# Editing a minibinder against a methyltransferase-related protein

The target is a methylated-DNA-protein-cysteine methyltransferase related protein from Gammaproteobacteria.

Target sequence: MFTVIGAIPRGKVASYGQVARLAGFPNYARKVGQLLKHLPPESTLPWYRVVNSQRRISFASDSDKFQEQKQRLEAEGVTFSGTNLIAKQCFWE

Starting binder: SKFDKKAFEKAVKKLPEEAKKDPKVRKIIDKTLKKGAKAITKKDLKILDKFMDKYLKNAGKNKKAGYVAVAIFILITIIALANQ

Co-folded model of the target and the binder:
Amino acid sequence: MFTVIGAIPRGKVASYGQVARLAGFPNYARKVGQLLKHLPPESTLPWYRVVNSQRRISFASDSDKFQEQKQRLEAEGVTFSGTNLIAKQCFWE
Amino acid sequence: SKFDKKAFEKAVKKLPEEAKKDPKVRKIIDKTLKKGAKAITKKDLKILDKFMDKYLKNAGKNKKAGYVAVAIFILITIIALANQ
Repeated sequence: MFTVIGAIPRGKVASYGQVARLAGFPNYARKVGQLLKHLPPESTLPWYRVVNSQRRISFASDSDKFQEQKQRLEAEGVTFSGTNLIAKQCFWE
Repeated sequence: SKFDKKAFEKAVKKLPEEAKKDPKVRKIIDKTLKKGAKAITKKDLKILDKFMDKYLKNAGKNKKAGYVAVAIFILITIIALANQ
């Protein structure tokens, strides 16, 4: 799980389902999302590179967490169509 | 892949004593450390998964419960990777 998330390249994103499948736990997509919300503050895991299967950040678009994740992704070269749709070519696949 | 014993021990240290005192969880931790990840069954992993879910349910109310759930998930992942 954490090895898979740490392997996502800078400037690329993966869905919760893809992370779960690659980690060997294909039914864990929701748990991946829940666990990433509860990382200890000292974690250096690139949690922001994990998004939903609709190519969107899962936080509400008016939330501080949404803005933080979007800013980190844009800093890595990830492009958005409109407010919250990540360009298909930015998916790690 | 190779069993990362040091990472496993590190994650165990992050567990609170009440989690370590659970007889089923303690047995799985001890078995993993003594016999390696290949000794761990799917039933054993389901036990760890249920224990993780218990802490996840409380993670919104208690930040420490969330950290424990993450630690348990790290244990599950290390075992699963070693058995691939």

All structures and binding outcomes here are computer predictions, not measurements.

## Step 1

What do Asp53Leu in binder helix 4 and Ala80Ile in helix 5 do together?

Result: Predicted binding is weaker, and the starting design remains the parent. Leucine cannot keep Asp53's salt bridge to target Lys31, and isoleucine adds bulk where Ala80 meets target Phe25. Either could matter, but the variant's placement is uncertain.

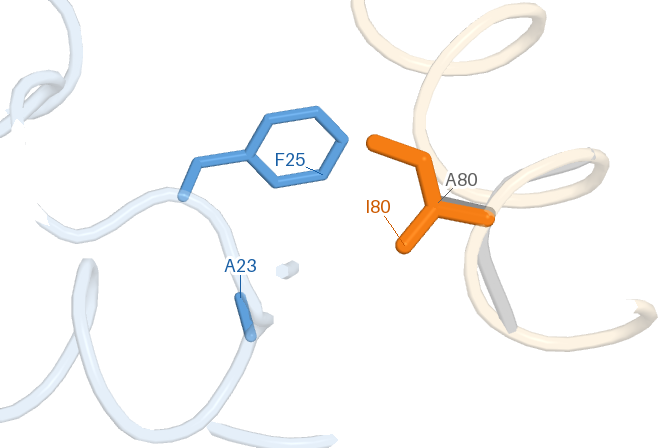
Ala80Ile, laid onto the parent's pose near target Ala23 and Phe25, with the old side chain gray, the new one orange and target residues blue. Dashes in these pictures mark polar contacts in a single prediction; the text goes by what most predictions agree on, which may be fewer bonds.

## Step 2

How does Phe73Tyr, in helix 5, fare?

Result: The edit is predicted to diminish binding. Phe73 lies against target Met1, Tyr28 and Leu35, largely nonpolar surroundings that may not suit a hydroxyl. No reliable pose emerges to check this.

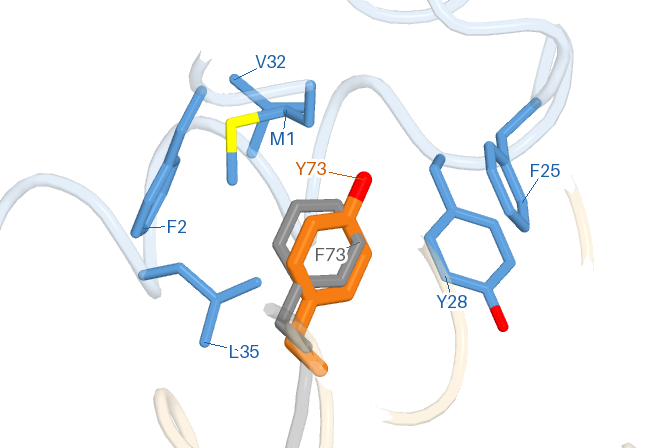
Phe73Tyr with target Met1, Phe2, Phe25, Tyr28, Val32 and Leu35.

## Step 3

What follows from Ala69Leu, also in helix 5?

Result: Predicted affinity falls. Ala69 only grazes target Leu35, and the variant has no dependable pose, so there may be too little room for leucine.

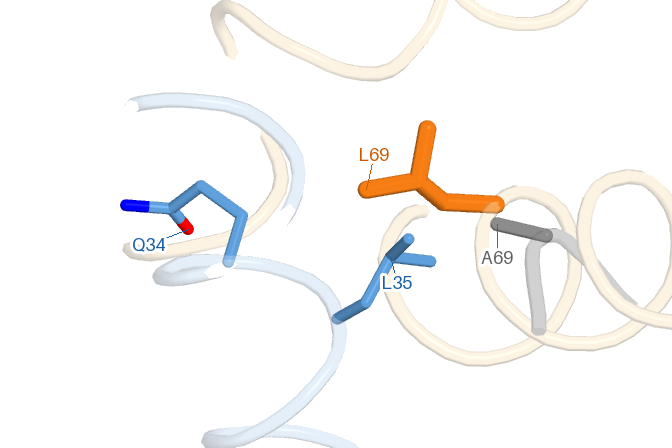
Ala69Leu with target Gln34 and Leu35.

## Step 4

Does Ile76Leu, in helix 5, make a difference?

Result: The variant is predicted to bind better and becomes the parent. Both side chains rest against target Phe25, so the contacts do not explain the gain. Leucine generally suits helices better than isoleucine, which may contribute.

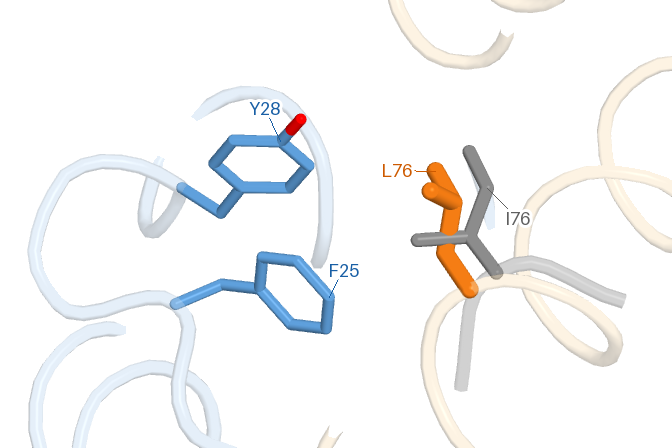
Ile76Leu with target Phe25 and Tyr28.

## Step 5

What happens when Asp53Leu accompanies Leu76Gln?

Result: Predicted affinity falls sharply, and the pose is unresolved. The pair removes the charge that meets target Lys31 and puts a polar amide beside target Phe25. Their effects cannot be separated.

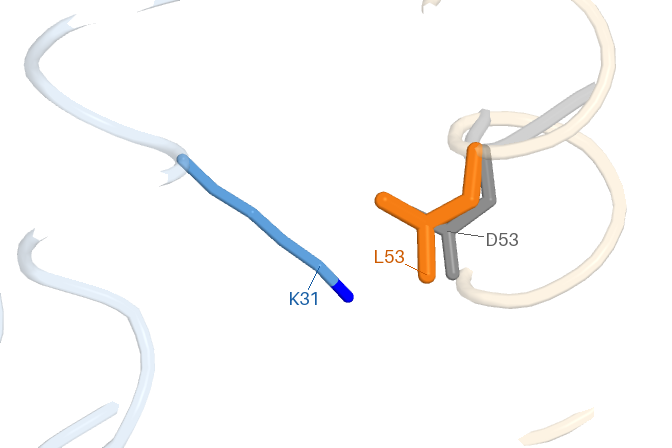
Asp53Leu, laid onto the parent's pose, with target Lys31.

## Step 6

How about Leu76Asn with Ala80Ile?

Result: This variant is predicted to bind far worse and cannot be placed reliably. In the parent, both positions touch target Phe25. Short, polar asparagine may cover that ring poorly, while isoleucine may crowd it.

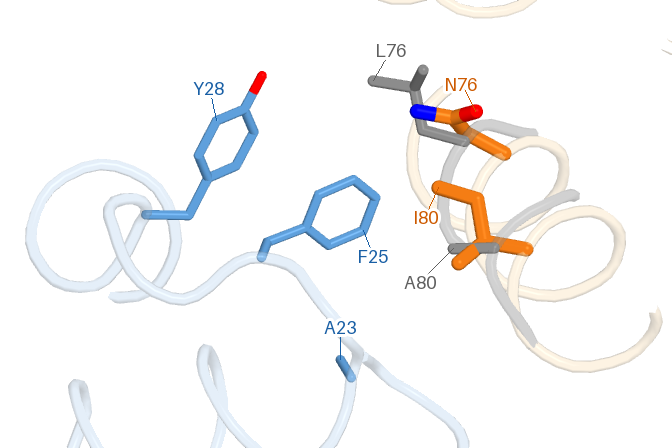
Ala80Ile and Leu76Asn with target Ala23, Phe25 and Tyr28.

## Step 7

What is the effect of Gly66Asn in helix 5?

Result: Predicted binding is much weaker, with no trustworthy pose. Gly66 just brushes target His38, and its lack of a side chain may be what lets the helix approach closely.

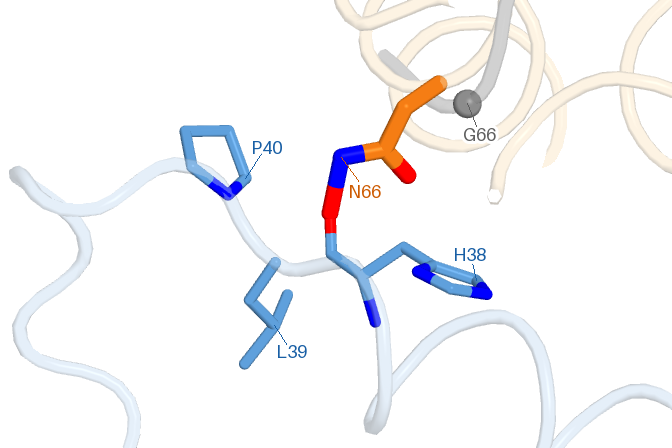
Gly66Asn with target His38, Leu39 and Pro40.

## Step 8

What comes of Leu56Gln in helix 4 plus Thr77Met in helix 5?

Result: The pair is predicted to diminish binding greatly. Glutamine makes Leu56's contact with target Gln34 and Leu35 more polar, and methionine needs more space where Thr77 skims target Met1 and Phe25. The pose is uncertain, and neither edit can be singled out.

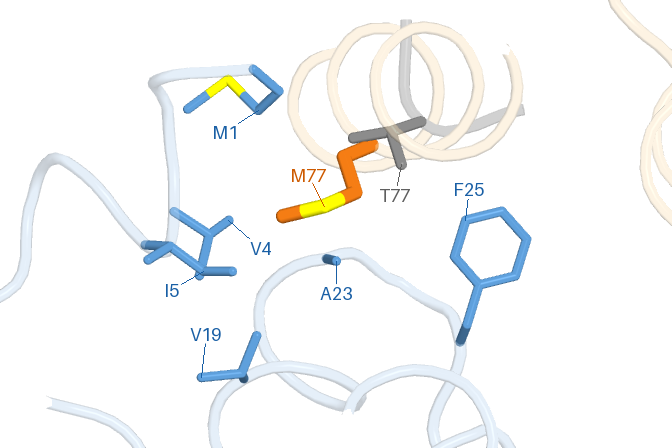
Thr77Met with target Met1, Val4, Ile5, Val19, Ala23 and Phe25.

## Step 9

How does Leu56Phe perform alone?

Result: It is far inferior by the score and yields no convincing pose. Phenylalanine is still hydrophobic, so its broad, rigid ring may simply fit target Gln34 and Leu35 less well than leucine.

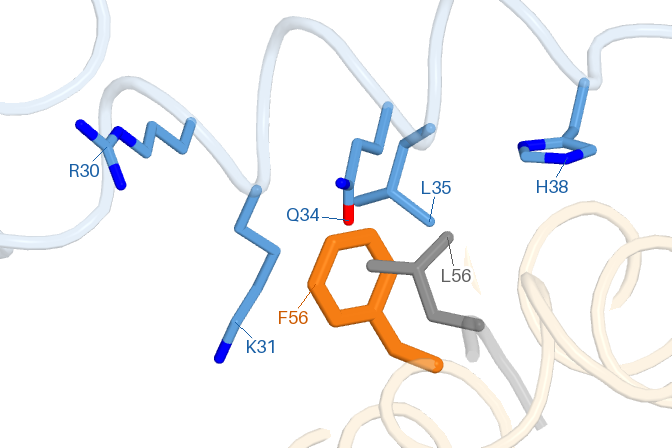
Leu56Phe with target Arg30, Lys31, Gln34, Leu35 and His38.

## Step 10

What do Ala65Pro and Val70Ile, both in helix 5, bring?

Result: Predicted affinity falls. Ile70 keeps valine's contacts with target Phe2 and His38 but trades Leu35 for Leu39, and binder Tyr67 loses target Pro41. Position 65 has no persistent target contact either way, though proline could alter the helix. Either edit may be responsible.

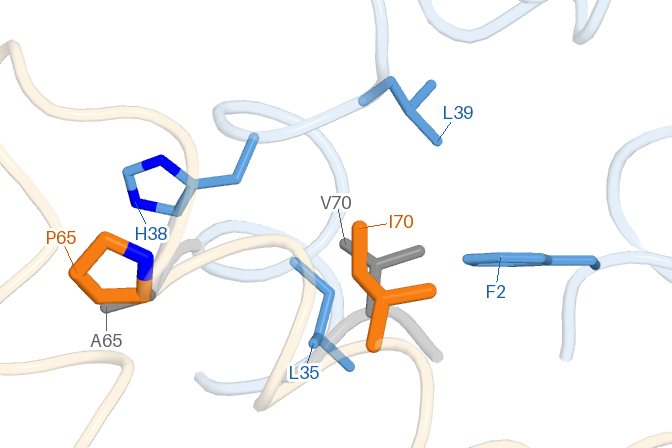
Val70Ile and Ala65Pro with target Phe2, Leu35, His38 and Leu39.

## Step 11

What happens with Phe73Leu and Thr77Ser?

Result: Predicted binding is far weaker, and no pose is dependable. The parent's Phe73 spans target Met1, Phe25, Tyr28 and Leu35, with Thr77 lightly touching the first two. Shrinking both side chains may leave this patch underfilled.

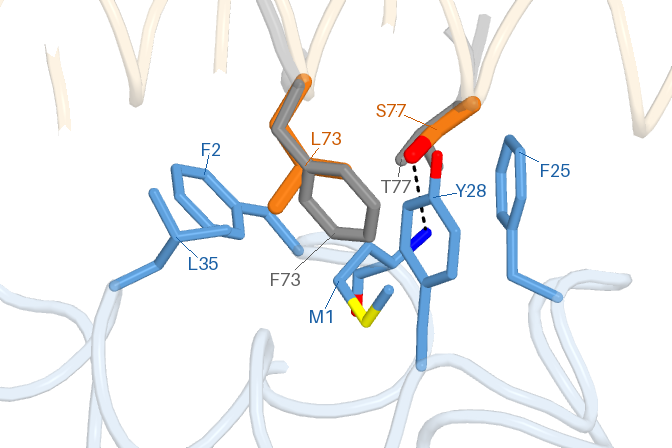
Phe73Leu and Thr77Ser with target Met1, Phe2, Phe25, Tyr28 and Leu35.

## Step 12

Where does Leu56Tyr lead?

Result: The variant is predicted to bind much worse, without a reliable placement. Together with step 9, this suggests that aromatic rings are a poor shape for leucine's place against target Gln34 and Leu35.

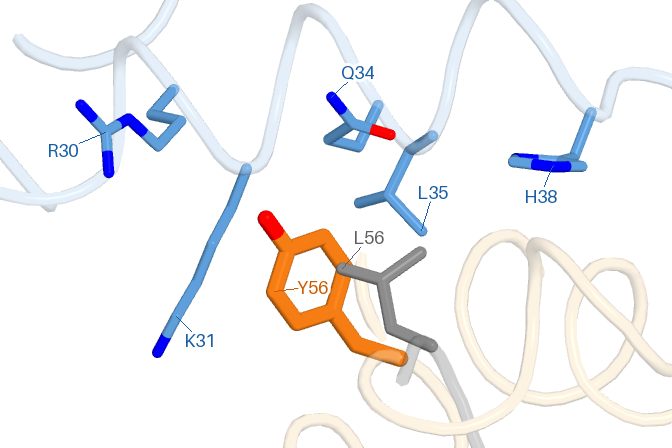
Leu56Tyr with target Arg30, Lys31, Gln34, Leu35 and His38.

## Step 13

What about Asp49Glu in helix 4 with Leu76Met?

Result: The pair is predicted to boost binding, and both edits pass into the parent. Glu49 keeps aspartate's hydrogen bond to target Tyr28 and salt bridge to Lys31, and now also lies against Tyr28. Met76 retains target Phe25 and reaches Tyr28 too. Greater reach with similar chemistry may help at either position.

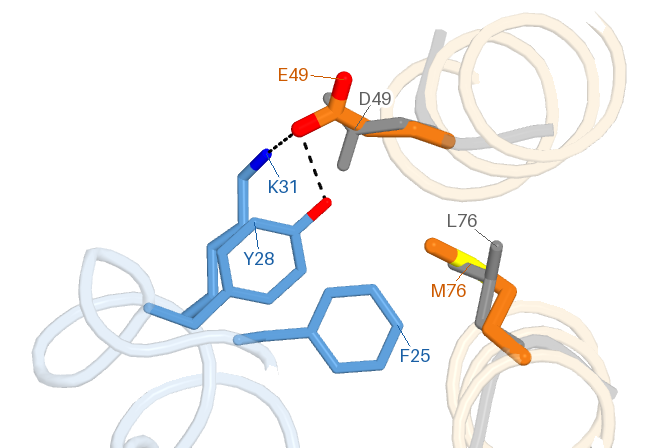
Asp49Glu and Leu76Met with target Phe25, Tyr28 and Lys31.

## Step 14

How do Tyr67Phe and Ala80Ile, both in helix 5, fare?

Result: Predicted affinity drops steeply. Phe67 keeps tyrosine's contacts with target Leu39, Pro40 and Pro41 but loses His38, while Ile80 still meets target Phe25. Binder Met76 loses target Tyr28, and binder Thr77 gains Phe25 but gives up Ala23 and a hydrogen bond to Met1's backbone. Either edit could be shifting the helix.

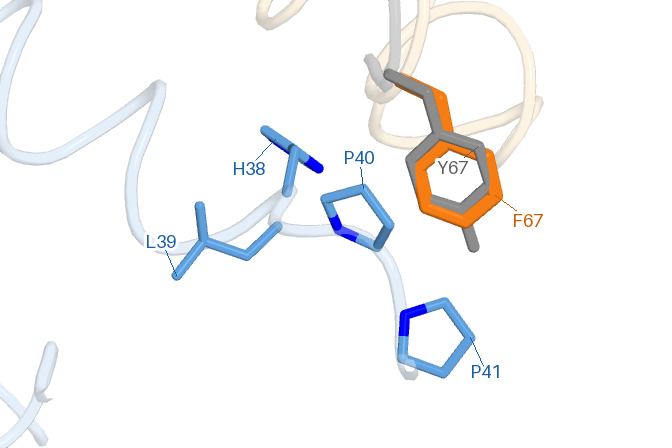
Tyr67Phe with target His38, Leu39, Pro40 and Pro41.

## Step 15

What does Phe73Met do?

Result: It is predicted to diminish binding. Methionine touches the same target residues, Met1, Phe25, Tyr28 and Leu35, but binder Tyr67 loses target His38 and binder Thr77 loses target Ala23. A flexible chain may seat the helix less firmly than a ring.

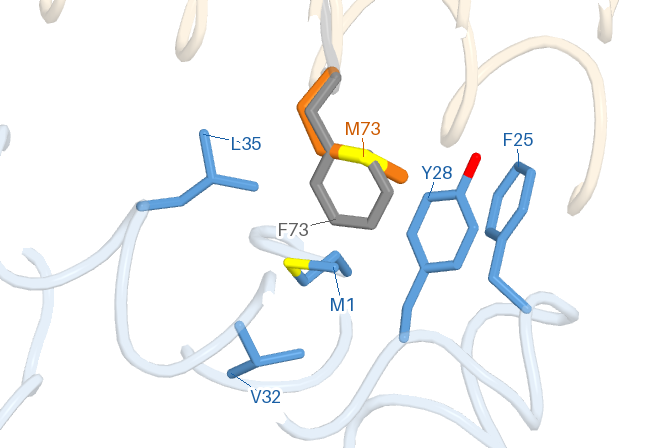
Phe73Met with target Met1, Phe25, Tyr28, Val32 and Leu35.

## Step 16

What follows from Tyr55Gln in helix 4 with Ala80Ser?

Result: Predicted binding is stronger, making this the new parent. Ser80 stays against target Phe25 and adds a hydrogen bond to target Ala23's backbone. Binder Val70 gains target Leu39, while binder Tyr67 loses His38, and binder Phe73 and Thr77 lose their contact and hydrogen bond, respectively, with Met1. Position 55 has no lasting target contact before or after, so serine is a plausible but unproven source of the gain.

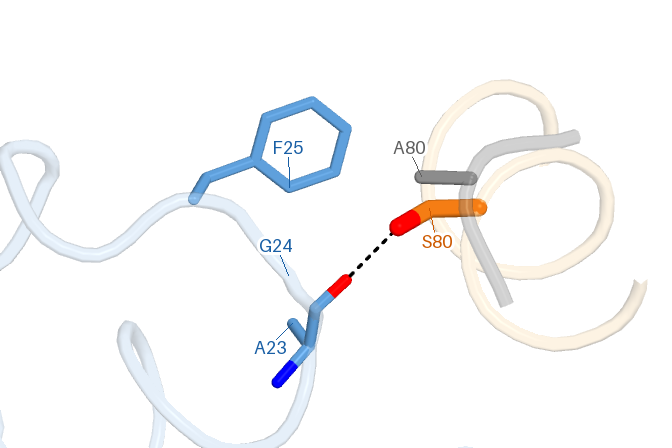
Ala80Ser with target Ala23, Gly24 and Phe25.

## Step 17

How does Phe73Trp compare with the parent?

Result: Predicted affinity rises, and the edit is carried forward. Trp73 keeps phenylalanine's contacts with target Val32 and Leu35 but drops Phe25 and Tyr28, and binder Thr77 loses target Ala23. These losses do not explain the gain, though the larger ring may fill the nonpolar space more fully.

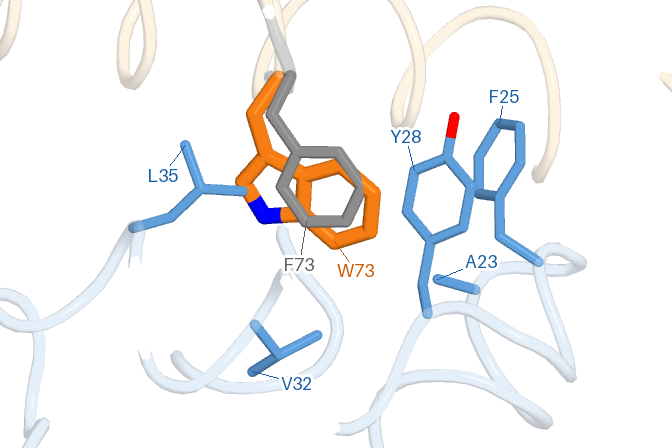
Phe73Trp with target Ala23, Phe25, Tyr28, Val32 and Leu35.

## Step 18

Does Ile78Val, in helix 5, matter?

Result: Predicted binding is essentially unchanged, and the parent stays. Either side chain only grazes target Phe2, consistent with a peripheral role. Binder Leu56 loses target Gln34 at no evident cost.

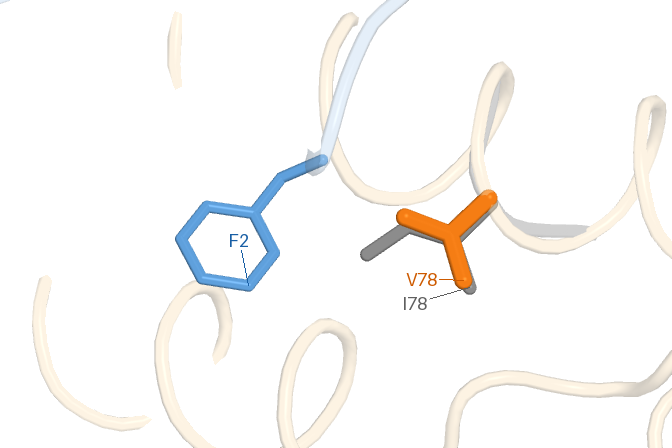
Ile78Val with target Phe2.

## Step 19

What is the effect of Ser80Ile?

Result: The variant is far inferior by the score. Ile80 still touches target Phe25 but lacks serine's hydrogen bond to Ala23. Binder Trp73 and Thr77 gain target Met1, while binder Ile74 loses Thr3 and binder Gln84 loses its hydrogen bond to Leu22's backbone. Branched bulk may displace this end of the helix, which would also fit steps 1, 6 and 14.

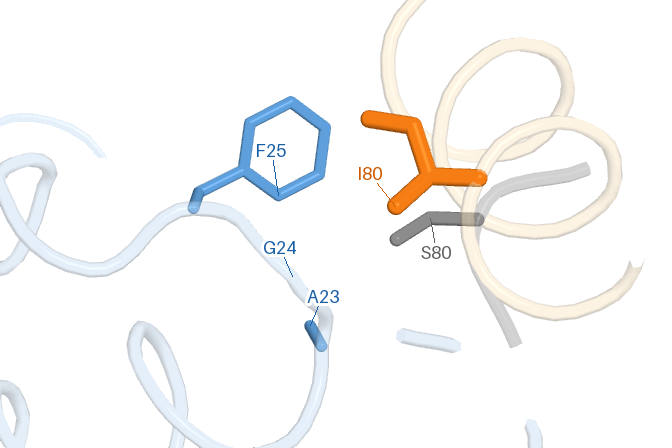
Ser80Ile with target Ala23, Gly24 and Phe25.

## The final design

The best design comes from step 17 and differs from the start by Asp49Glu, Tyr55Gln, Phe73Trp, Ile76Met and Ala80Ser. It is predicted to bind far better, with a confidently modelled interface.

Final binder: SKFDKKAFEKAVKKLPEEAKKDPKVRKIIDKTLKKGAKAITKKDLKILEKFMDKQLKNAGKNKKAGYVAVAIWILMTIISLANQ

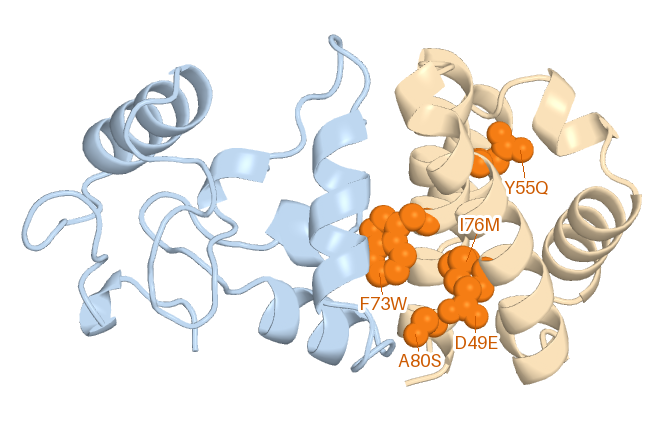
The final complex, with the target pale blue, the binder pale orange and side chains that differ from the start as orange spheres.

## What this target wants

On binder helix 4, the predictions favor acidic side chains facing target Lys31: Glu49, which also hydrogen-bonds to Tyr28, and Asp53, though neither is edited alone. Binder Met52 and Leu56 cover target Leu35, and position 56 does better with leucine than with an aromatic ring.

On helix 5, they favor a large, mostly nonpolar ring at 73, with tryptophan best against target Val32 and Leu35. Position 76 suits leucine or methionine against target Phe25, and position 80 suits a small residue, with serine able to bond to target Ala23's backbone. Binder Tyr67 and Val70 cover the target from Leu35 to Pro41, while binder Gln84 hydrogen-bonds to target Leu22's backbone.

The predictions argue against enlarging binder Gly66 or Ala69, and against tyrosine or methionine at 73 and isoleucine at 80. Polar amides at 56 or 76, leucine at 53 and leucine at 73 also look unfavorable, although that evidence comes only from paired edits.